The target was a bacterial cold-shock protein: MAERETGTVKWFSNEKGYGFIVAEERDEDLFVHYSEIDADGFKSLEENDRVEFSVGHTDKGPNAQEVRVIG

The starting antibody Fv, numbered sequentially along each chain, was: VH: QVQLVQSGAEVKKPGASVKVSCKASGYTSTYYAINWMRQAPGQGLEWMGWITSYGGRTTYADKFQGRVTFTLDTSISTAYMELSRLRSDDTAVYYCARADSYGDIINPFLEIWGQGTLVTVSS VL: DVVMTQSPLSLPVTLGQPASISCRSSQSFRYTNGKSLLHWYLQKPGQSPQLLIYLTSMRDSGVPDRFSGSGSGTDFTLKISRVEAEDVGVYYCMQLDDSSGTFGQGTKLEIK

Here is the predicted structure of the unmutated complex.
């Protein structure tokens, strides 16, 4: 099972469909694409939302996957 | 935890070139952008451009196009800025600053700054 | 050709009092959900600049909540609710995107 981490949305652009998350356990910000947002309606995040996610790895770097707003 | 350490001060004559290094120490990601700024004595900050670790893509501010070159050696986490055909008004403190990225998608703000490198151009 | 204009350029403030710095850009920039690519940096005497506020209103990690940013379109403001001695320095607004970057002229904050 994928390990879950927590963090805070640094910024997210509805127009671009992506943003970055400050991960509590990491020194670098993690990319998030709207397709990874685990939500029923419009897939979006707001700055300062507290989130949980798993970390994937691509040739472009690490990204946040299966992102869920918590709290 | 991540720090940017720049090379030491330089004194140059007009017409020469200078190459300033900016080395990341501590943990750093594979994908980031290094921005370069300068600050003439008693004046404000001026943006010179950036280079990305993903593909080595560069952007230069129009004022410096043709005189500045950014390079990046990812194997030693070190960025370089070379400014050619120096003039006395190129005397400034030169700063590097880092932004995290995903490929070439870059955070548009500069969280981590180097300590600055004074370059003095005098005859 | 973005021009960033700060006001005032010199800001003497009594310790414990509020301070306000204005930044106006020649062009409107948006990045995410109505927020502009407008950031604030502080350069304390003898130090490198440090990020205070990113994307108009977001405080960087470790920045005290007495600092706040606001604005939209071309008009932006940095406020300090109660100035402390450690706040002395030069404040810069900056517009930065993937193709260009421009700083304001700087506002020197001093304790009078």
């Amino acid at each position: 099972m994928a390990e879950r981490e927590t963090g805070t949305v640094k910024w997210f652009s509805n127009e671009k469909g992506y943003g970055f998350i400050v991960a509590e356990e990491r020194d670098e910000d993690l990319f998030v694409h709207y397709s990874e947002i685990d939500a029923d309606g419009f897939k979006s995040l707001e700055e300062n939302d507290r989130v949980e996610f798993s970390v994937g790895h691509t040739d472009k770097g690490p990204n946040a996957q299966e992102v869920r707003v918590i709290g | 935890q991540v720090q940017l350490v720049q090379s030491g001060a330089e004194v140059k004559k007009p017409g020469a070139s200078v190459k300033v290094s900016c080395k990341a120490s501590g943990y750093t990601s594979t994908y980031y952008a290094i921005n370069w700024m300068r600050q003439a004595p008693g004046q404000g900050l001026e943006w010179m451009g950036w280079i990305t670790s993903y593909g080595g893509r560069t952007t230069y501010a129009d004022k410096f196009q043709g005189r500045v070159t950014f390079t990046l050696d990812t194997s030693i986490s070190t960025a370089y800025m070379e400014l050619s055909r120096l003039r006395s008004d190129d005397t400034a403190v030169y700063y590097c600053a880092r932004a995290d990225s995903y490929g070439d998608i870059i955070n548009p703000f500069l969280e981590i700054w180097g300590q600055g490198t004074l370059v003095t151009v005098s005859s | 050709d973005v021009v960033m204009t700060q006001s005032p350029l010199s800001l003497p403030v009594t310790l414990g009092q509020p301070a306000s710095i204005s930044c106006r850009s020649s062009q409107s920039f948006r990045y995410t959900n109505g927020k502009s690519l407008l950031h604030w940096y502080l350069q304390k005497p003898g130090q490198s600049p440090q990020l205070l506020i990113y994307l108009t209103s977001m405080r960087d990690s470790g920045v005290p909540d007495r600092f706040s940013g606001s604005g939209s379109g071309t008009d932006f403001t940095l406020k300090i609710s109660r100035v402390e001695a450690e706040d002395v320095g030069v404040y810069y607004c900056m517009q930065l995107d993937d193709s260009s970057g421009t700083f304001g002229q700087g506002t020197k904050l001093e304790i009078k």

Every structure and binding effect described here was predicted by computation, not measured.

A variant with heavy-chain S to W at position 101 and Y to Q at position 102 was compared with the starting design, and its predicted binding was far worse. Y102 had rested against the target's F20, F31 and K60 through N63 and hydrogen-bonded to T58, while S101 had only grazed F20. The variant could not be placed reliably, so either the lost ring or the added bulk could have been responsible.

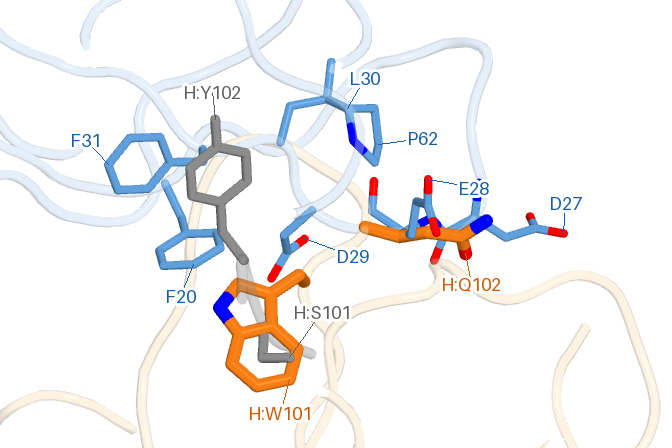
Heavy-chain S to W at position 101 and Y to Q at position 102 are overlaid on the earlier pose, with old side chains gray, new ones orange and target residues, including F20, F31 and P62, blue. Dashes in these pictures mark polar contacts in a single prediction; only those that persist from model to model count as bonds in the text.

Heavy-chain Y to F at position 32 with light-chain M to L at position 58 made for a better predicted binder, which became the current lead. Heavy-chain position 32 had no lasting target contact in either form, and light-chain L58 lay against the target's E47 as methionine had. The contacts did not explain the gain.

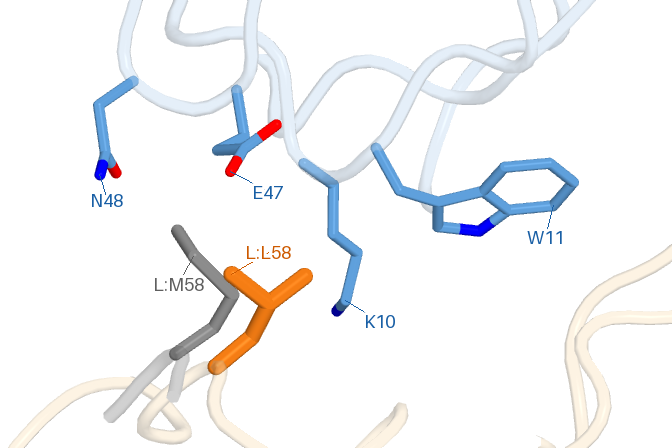
Light-chain M to L at position 58 is shown with target K10, W11, E47 and N48.

Given heavy-chain Y to F at position 102 and E to D at position 111, the next variant was expected to bind far worse than the current lead. D111 kept the salt bridge to target K10, but F102 lost the hydrogen bond to target T58 and the contact with F20. Light-chain N33 also lost its bond to the target's N14 backbone. The missing hydroxyl was a plausible cause, though not an isolated one.

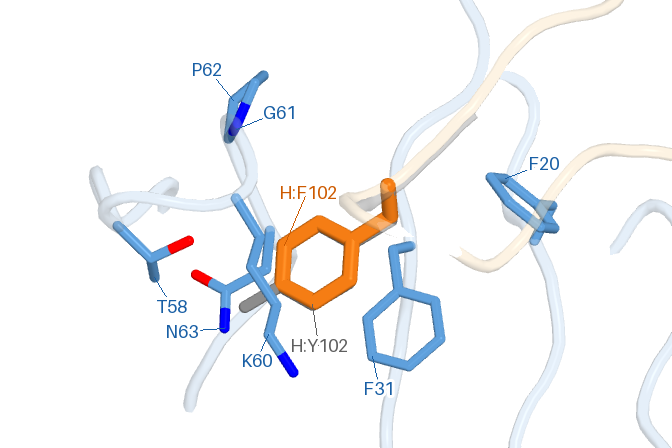
Heavy-chain Y to F at position 102 is shown with target F20, F31, T58 and K60 through N63.

Next came heavy-chain D to E at position 100 and light-chain N to G at position 33, which greatly worsened computed binding. D100 had hydrogen-bonded to the target backbone at D29, and N33 to the backbone at F12 and N14. Glycine has no side chain to make such bonds, but without a dependable pose this explanation remained an inference.

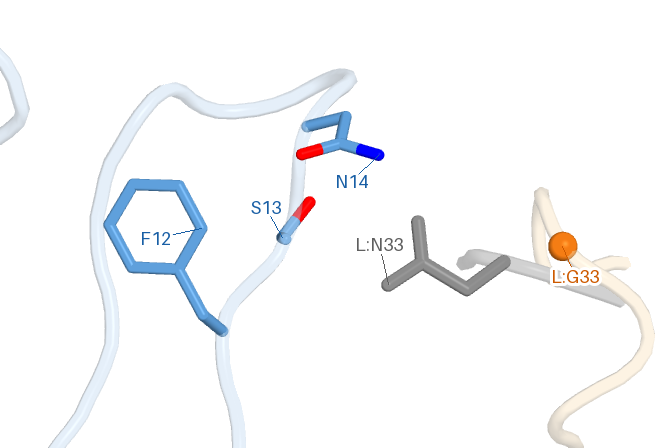
Light-chain N to G at position 33 is overlaid on the earlier pose beside target F12, S13 and N14.

When the binder took on heavy-chain G to Y at position 103 and light-chain K to W at position 35, its modelled engagement was severely impaired. G103 had formed a backbone-to-backbone hydrogen bond with target K60, whereas K35 had only brushed target E47. No clear pose emerged, but the close backbone approach may have left little room for a ring.

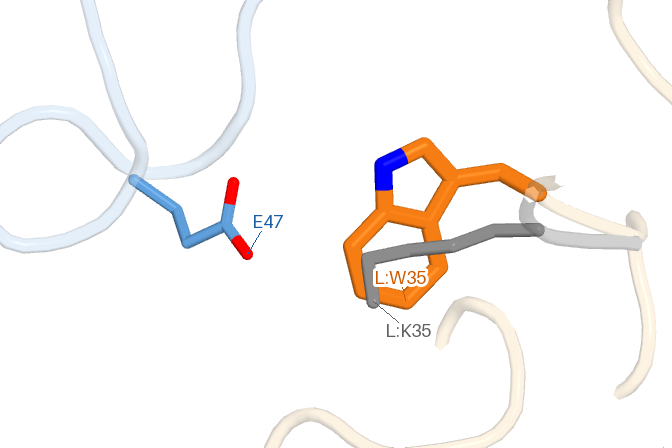
Light-chain K to W at position 35 is overlaid on the earlier pose beside target E47.

The variant with heavy-chain S to F at position 29 and Y to F at position 102 was predicted to bind far worse than the current lead. S29 had made only glancing contact with target E28 and P62. The pair added bulk there and removed the hydroxyl that bonded to target T58, but the structure was too uncertain to separate these effects.

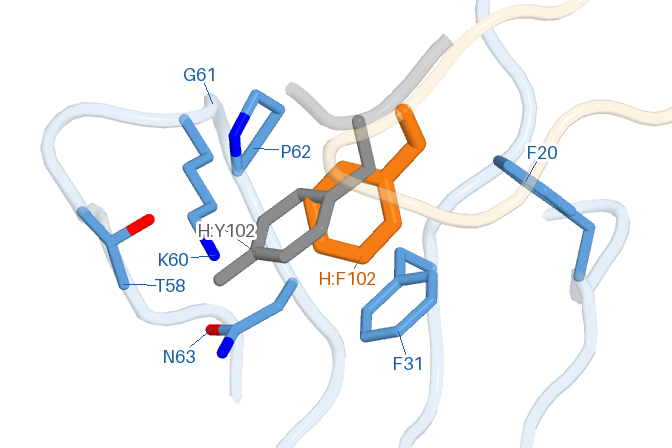
Heavy-chain Y to F at position 102 is overlaid on the earlier pose near target F20, F31, T58 and P62.

Heavy-chain Y to K at position 31 and N to S at position 107 made for a better predicted binder, and both were carried forward. K31 stayed against target K60 and G61 but gave up D59, while S107 kept only the hydrogen bond to target W11. Heavy-chain D100 exchanged its bond to the target's D29 backbone for a salt bridge with K10 and contact with F20, and heavy-chain Y102 added a bond to target N63. These neighbouring gains may have outweighed the losses.

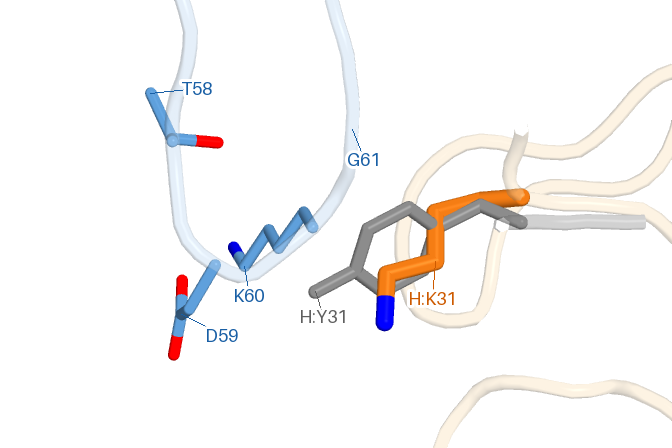
Heavy-chain Y to K at position 31 is shown with target T58 through G61.

Given heavy-chain S to A at position 101 and Y to F at position 102, binding was expected to fall far below that of the current lead. A101 grazed target F20 just as serine had. F102 gained contact with F20 but lost target P62 and the bonds to T58 and N63, and light-chain N33 lost a bond to target N14. With so mild a partner replacement, suspicion again fell on the hydroxyl.

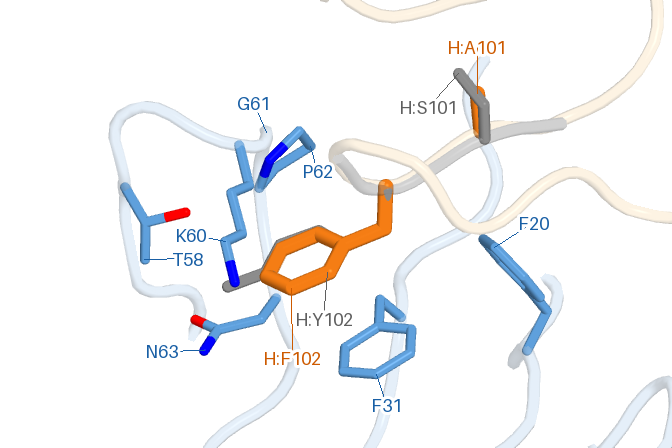
Heavy-chain S to A at position 101 and Y to F at position 102 are shown with target F20, F31, T58 and N63.

Heavy-chain F to Q at position 109 came with light-chain T to K at position 32, a pairing that sharply weakened computed binding. Q109 still touched target K10 but no longer W11, and K32 reached target E15 instead of S13. Heavy-chain S107 lost its bond to W11, and heavy-chain D100 its salt bridge to K10. New contacts elsewhere apparently did not make up for the looser hold on these two target residues.

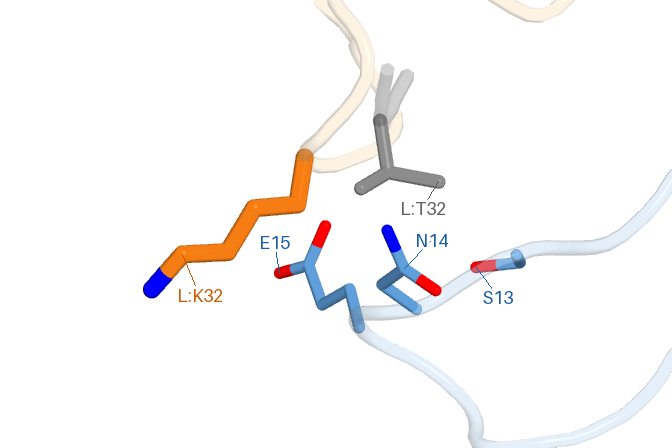
Light-chain T to K at position 32 is shown with target S13, N14 and E15.

With heavy-chain S to K at position 101 and light-chain Y to S at position 31, predicted engagement was badly impaired. Y31 had lain against target W11 and K16, a surface that serine was probably too small to cover. Lysine near target F20 may also have been unfavorable, but there was no trustworthy pose to check.

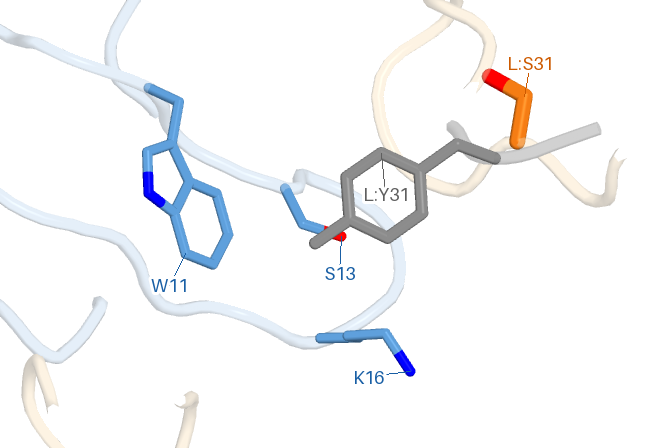
Light-chain Y to S at position 31 is overlaid on the earlier pose beside target W11, S13 and K16.

A variant with heavy-chain S to G at position 107 and light-chain N to T at position 33 was set against the current lead, and its computed binding was far worse. S107 had hydrogen-bonded to target W11, and N33 to target F12, N14 and E47. Neither new residue held a lasting contact, and heavy-chain Y102 also slipped off target P62. Threonine, though polar, probably lacked the reach and geometry of the amide.

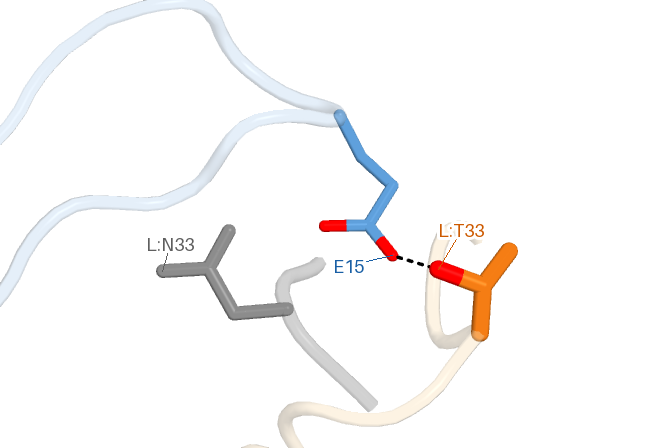
Light-chain N to T at position 33 is shown near target E15, with the old binder overlaid on the new pose.

Heavy-chain Y to F at position 102 with light-chain K to I at position 35 made for a far worse predicted binder. Its placement was unresolved. Since K35 had scarcely reached target E47, removing the hydroxyl that served target T58 and N63 seemed the likelier cause.

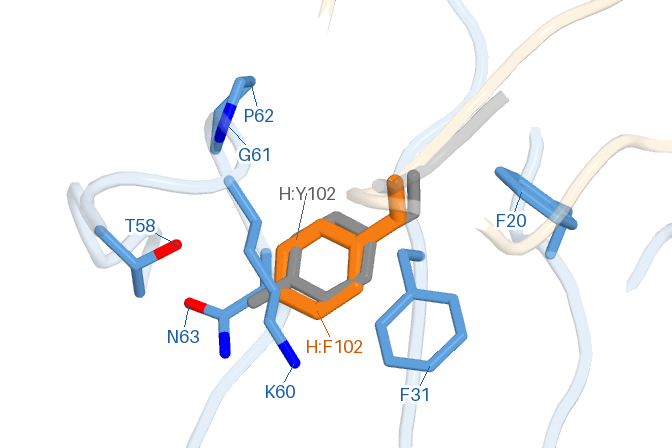
Heavy-chain Y to F at position 102 is shown among target F20, F31, T58 and N63.

Given heavy-chain I to L at position 105 and light-chain T to S at position 32, the variant was expected to fall short of the current lead in binding. L105 still met target Y18 and F31, and S32 kept target S13 while adding a bond to the N14 backbone. The contacts offered no explanation for the decline.

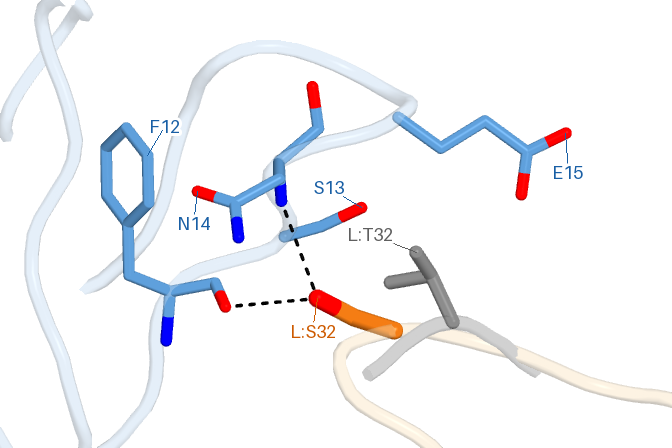
Light-chain T to S at position 32 is shown with target F12 through E15.

Heavy-chain D to E at position 100 and Y to F at position 102 together greatly worsened modelled binding. E100 lost the salt bridge to target K10 and the contact with F20, and sat near the like-charged target E28. F102 kept its packing but lacked the bonds to target T58 and N63, which suggested that packing could not substitute for the lost polar contacts.

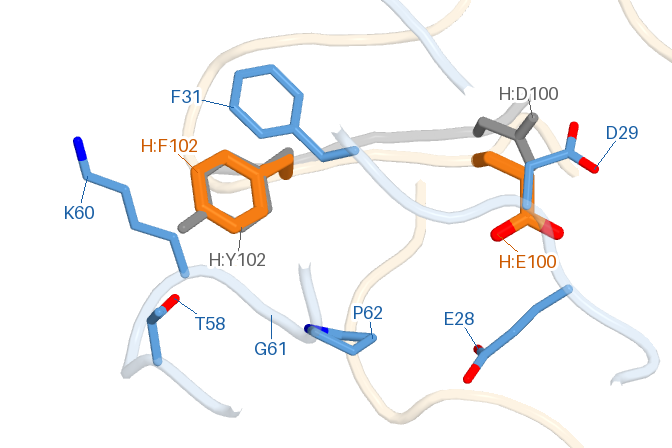
Heavy-chain D to E at position 100 and Y to F at position 102 are shown with target E28, D29, F31 and T58.

When the binder took on heavy-chain S to Q at position 107 and light-chain D to L at position 97, its predicted engagement was enhanced, and this variant became the current lead. The longer Q107 kept the bond to target W11 while also bonding to D29 and resting on F20. The backbones of heavy-chain Q1, S29 and T30 gained bonds to target D27 or E28, although heavy-chain D100 lost its salt bridge to K10. L97, like the aspartate, had no lasting contact, so glutamine was the more visible contributor, but the two were not tested apart.

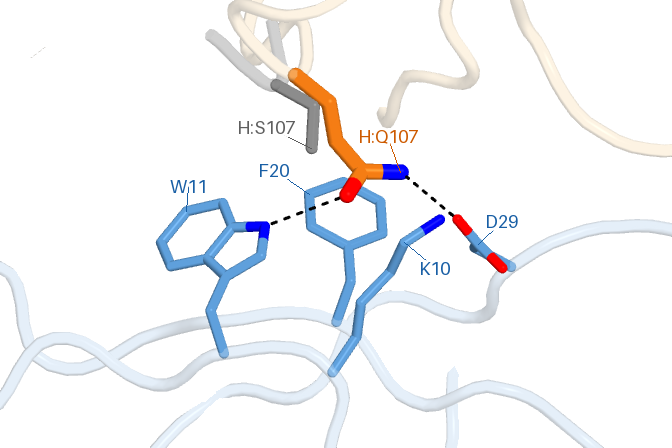
Heavy-chain S to Q at position 107 is shown with target K10, W11, F20 and D29.

The variant with heavy-chain Y to F at position 102 and light-chain L to Y at position 55 was judged far worse than the current lead in computed binding. It had no reliable pose. Besides the loss of the hydroxyl at position 102, a larger ring may have crowded target W11, against which L55 had fitted.

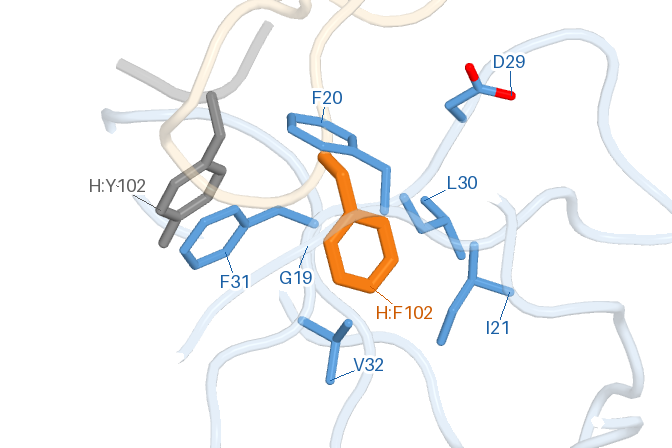
Heavy-chain Y to F at position 102 is overlaid on the earlier pose near target F20, D29 and F31.

Heavy-chain D to E at position 100 with light-chain K to V at position 35 made for a worse predicted binder. E100 kept the bond to the target's D29 backbone and pressed against that like-charged residue, while V35 lost a faint contact with target E47. The backbone bonds from heavy-chain Q1, S29 and T30 to target D27 and E28 disappeared, perhaps because the longer acid displaced this acidic loop.

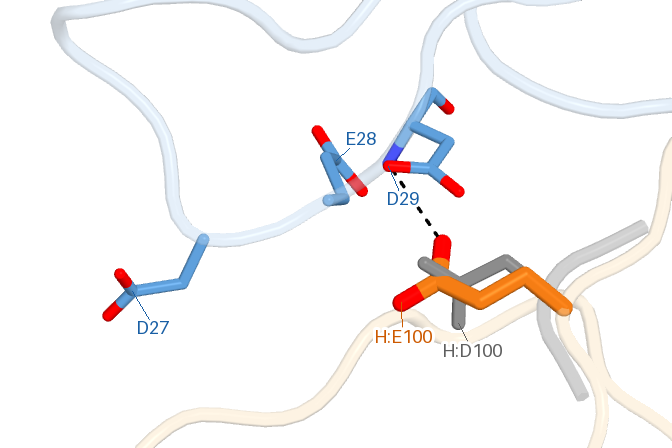
Heavy-chain D to E at position 100 is shown with target D27, E28 and D29.

Given heavy-chain Y to L at position 102 and light-chain K to V at position 35, the variant was expected to trail the current lead in binding by a wide margin. It could not be positioned with confidence. Leucine offered neither the ring that had met target F31 and K60 through N63 nor the hydroxyl, which probably mattered more than the peripheral lysine.

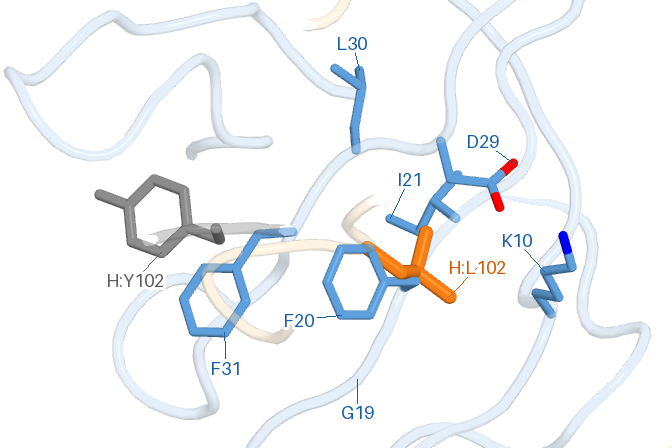
Heavy-chain Y to L at position 102 is overlaid on the earlier pose near target F20, D29 and F31.

The best design overall carried heavy-chain K31, F32 and Q107 with light-chain L58 and L97, and was predicted to bind far better than the start, with a confidently modelled interface: VH: QVQLVQSGAEVKKPGASVKVSCKASGYTSTKFAINWMRQAPGQGLEWMGWITSYGGRTTYADKFQGRVTFTLDTSISTAYMELSRLRSDDTAVYYCARADSYGDIIQPFLEIWGQGTLVTVSS VL: DVVMTQSPLSLPVTLGQPASISCRSSQSFRYTNGKSLLHWYLQKPGQSPQLLIYLTSLRDSGVPDRFSGSGSGTDFTLKISRVEAEDVGVYYCMQLLDSSGTFGQGTKLEIK

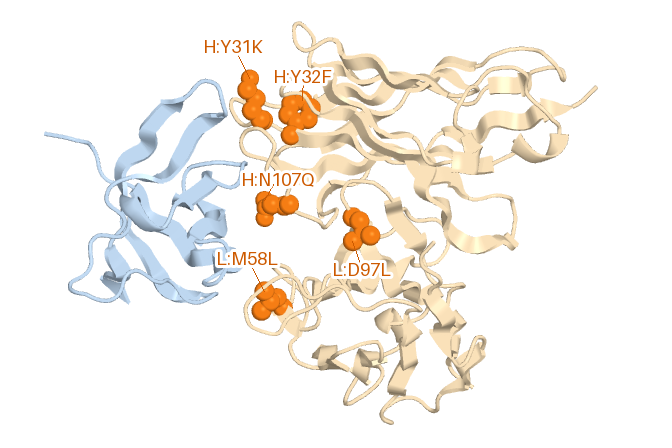
The whole final complex is shown with the target pale blue, the binder pale orange and side chains that differ from the start as orange spheres.

The predictions most consistently favored tyrosine at heavy-chain position 102, with its ring against target F31 and K60 through N63 and its hydroxyl available to T58 and N63. Every variant that replaced it, even with phenylalanine, fared far worse, although each also carried a second replacement. Elsewhere in that heavy-chain loop, they favored G103 against the target's K60 backbone, I105 on the aromatic patch of Y18, F20 and F31, and an acid at position 111 paired with target K10. Heavy-chain position 107 suited a polar side chain able to bond to target W11, with glutamine in the best design.

The favored designs also surrounded target W11 with the hydrophobic side chains of heavy-chain F109 and light-chain Y31 and L55, and held the target's F12 and N14 backbone with the amide of light-chain N33. There was room for change at heavy-chain positions 31 and 32 and light-chain positions 58 and 97. Within the limits of paired replacements, the predictions argued against lengthening heavy-chain D100 beside the target's acidic loop, adding bulk at heavy-chain positions 101 or 103, stripping aromatic rings from around W11, or giving up the hydrogen bonds of heavy-chain Y102 and light-chain N33.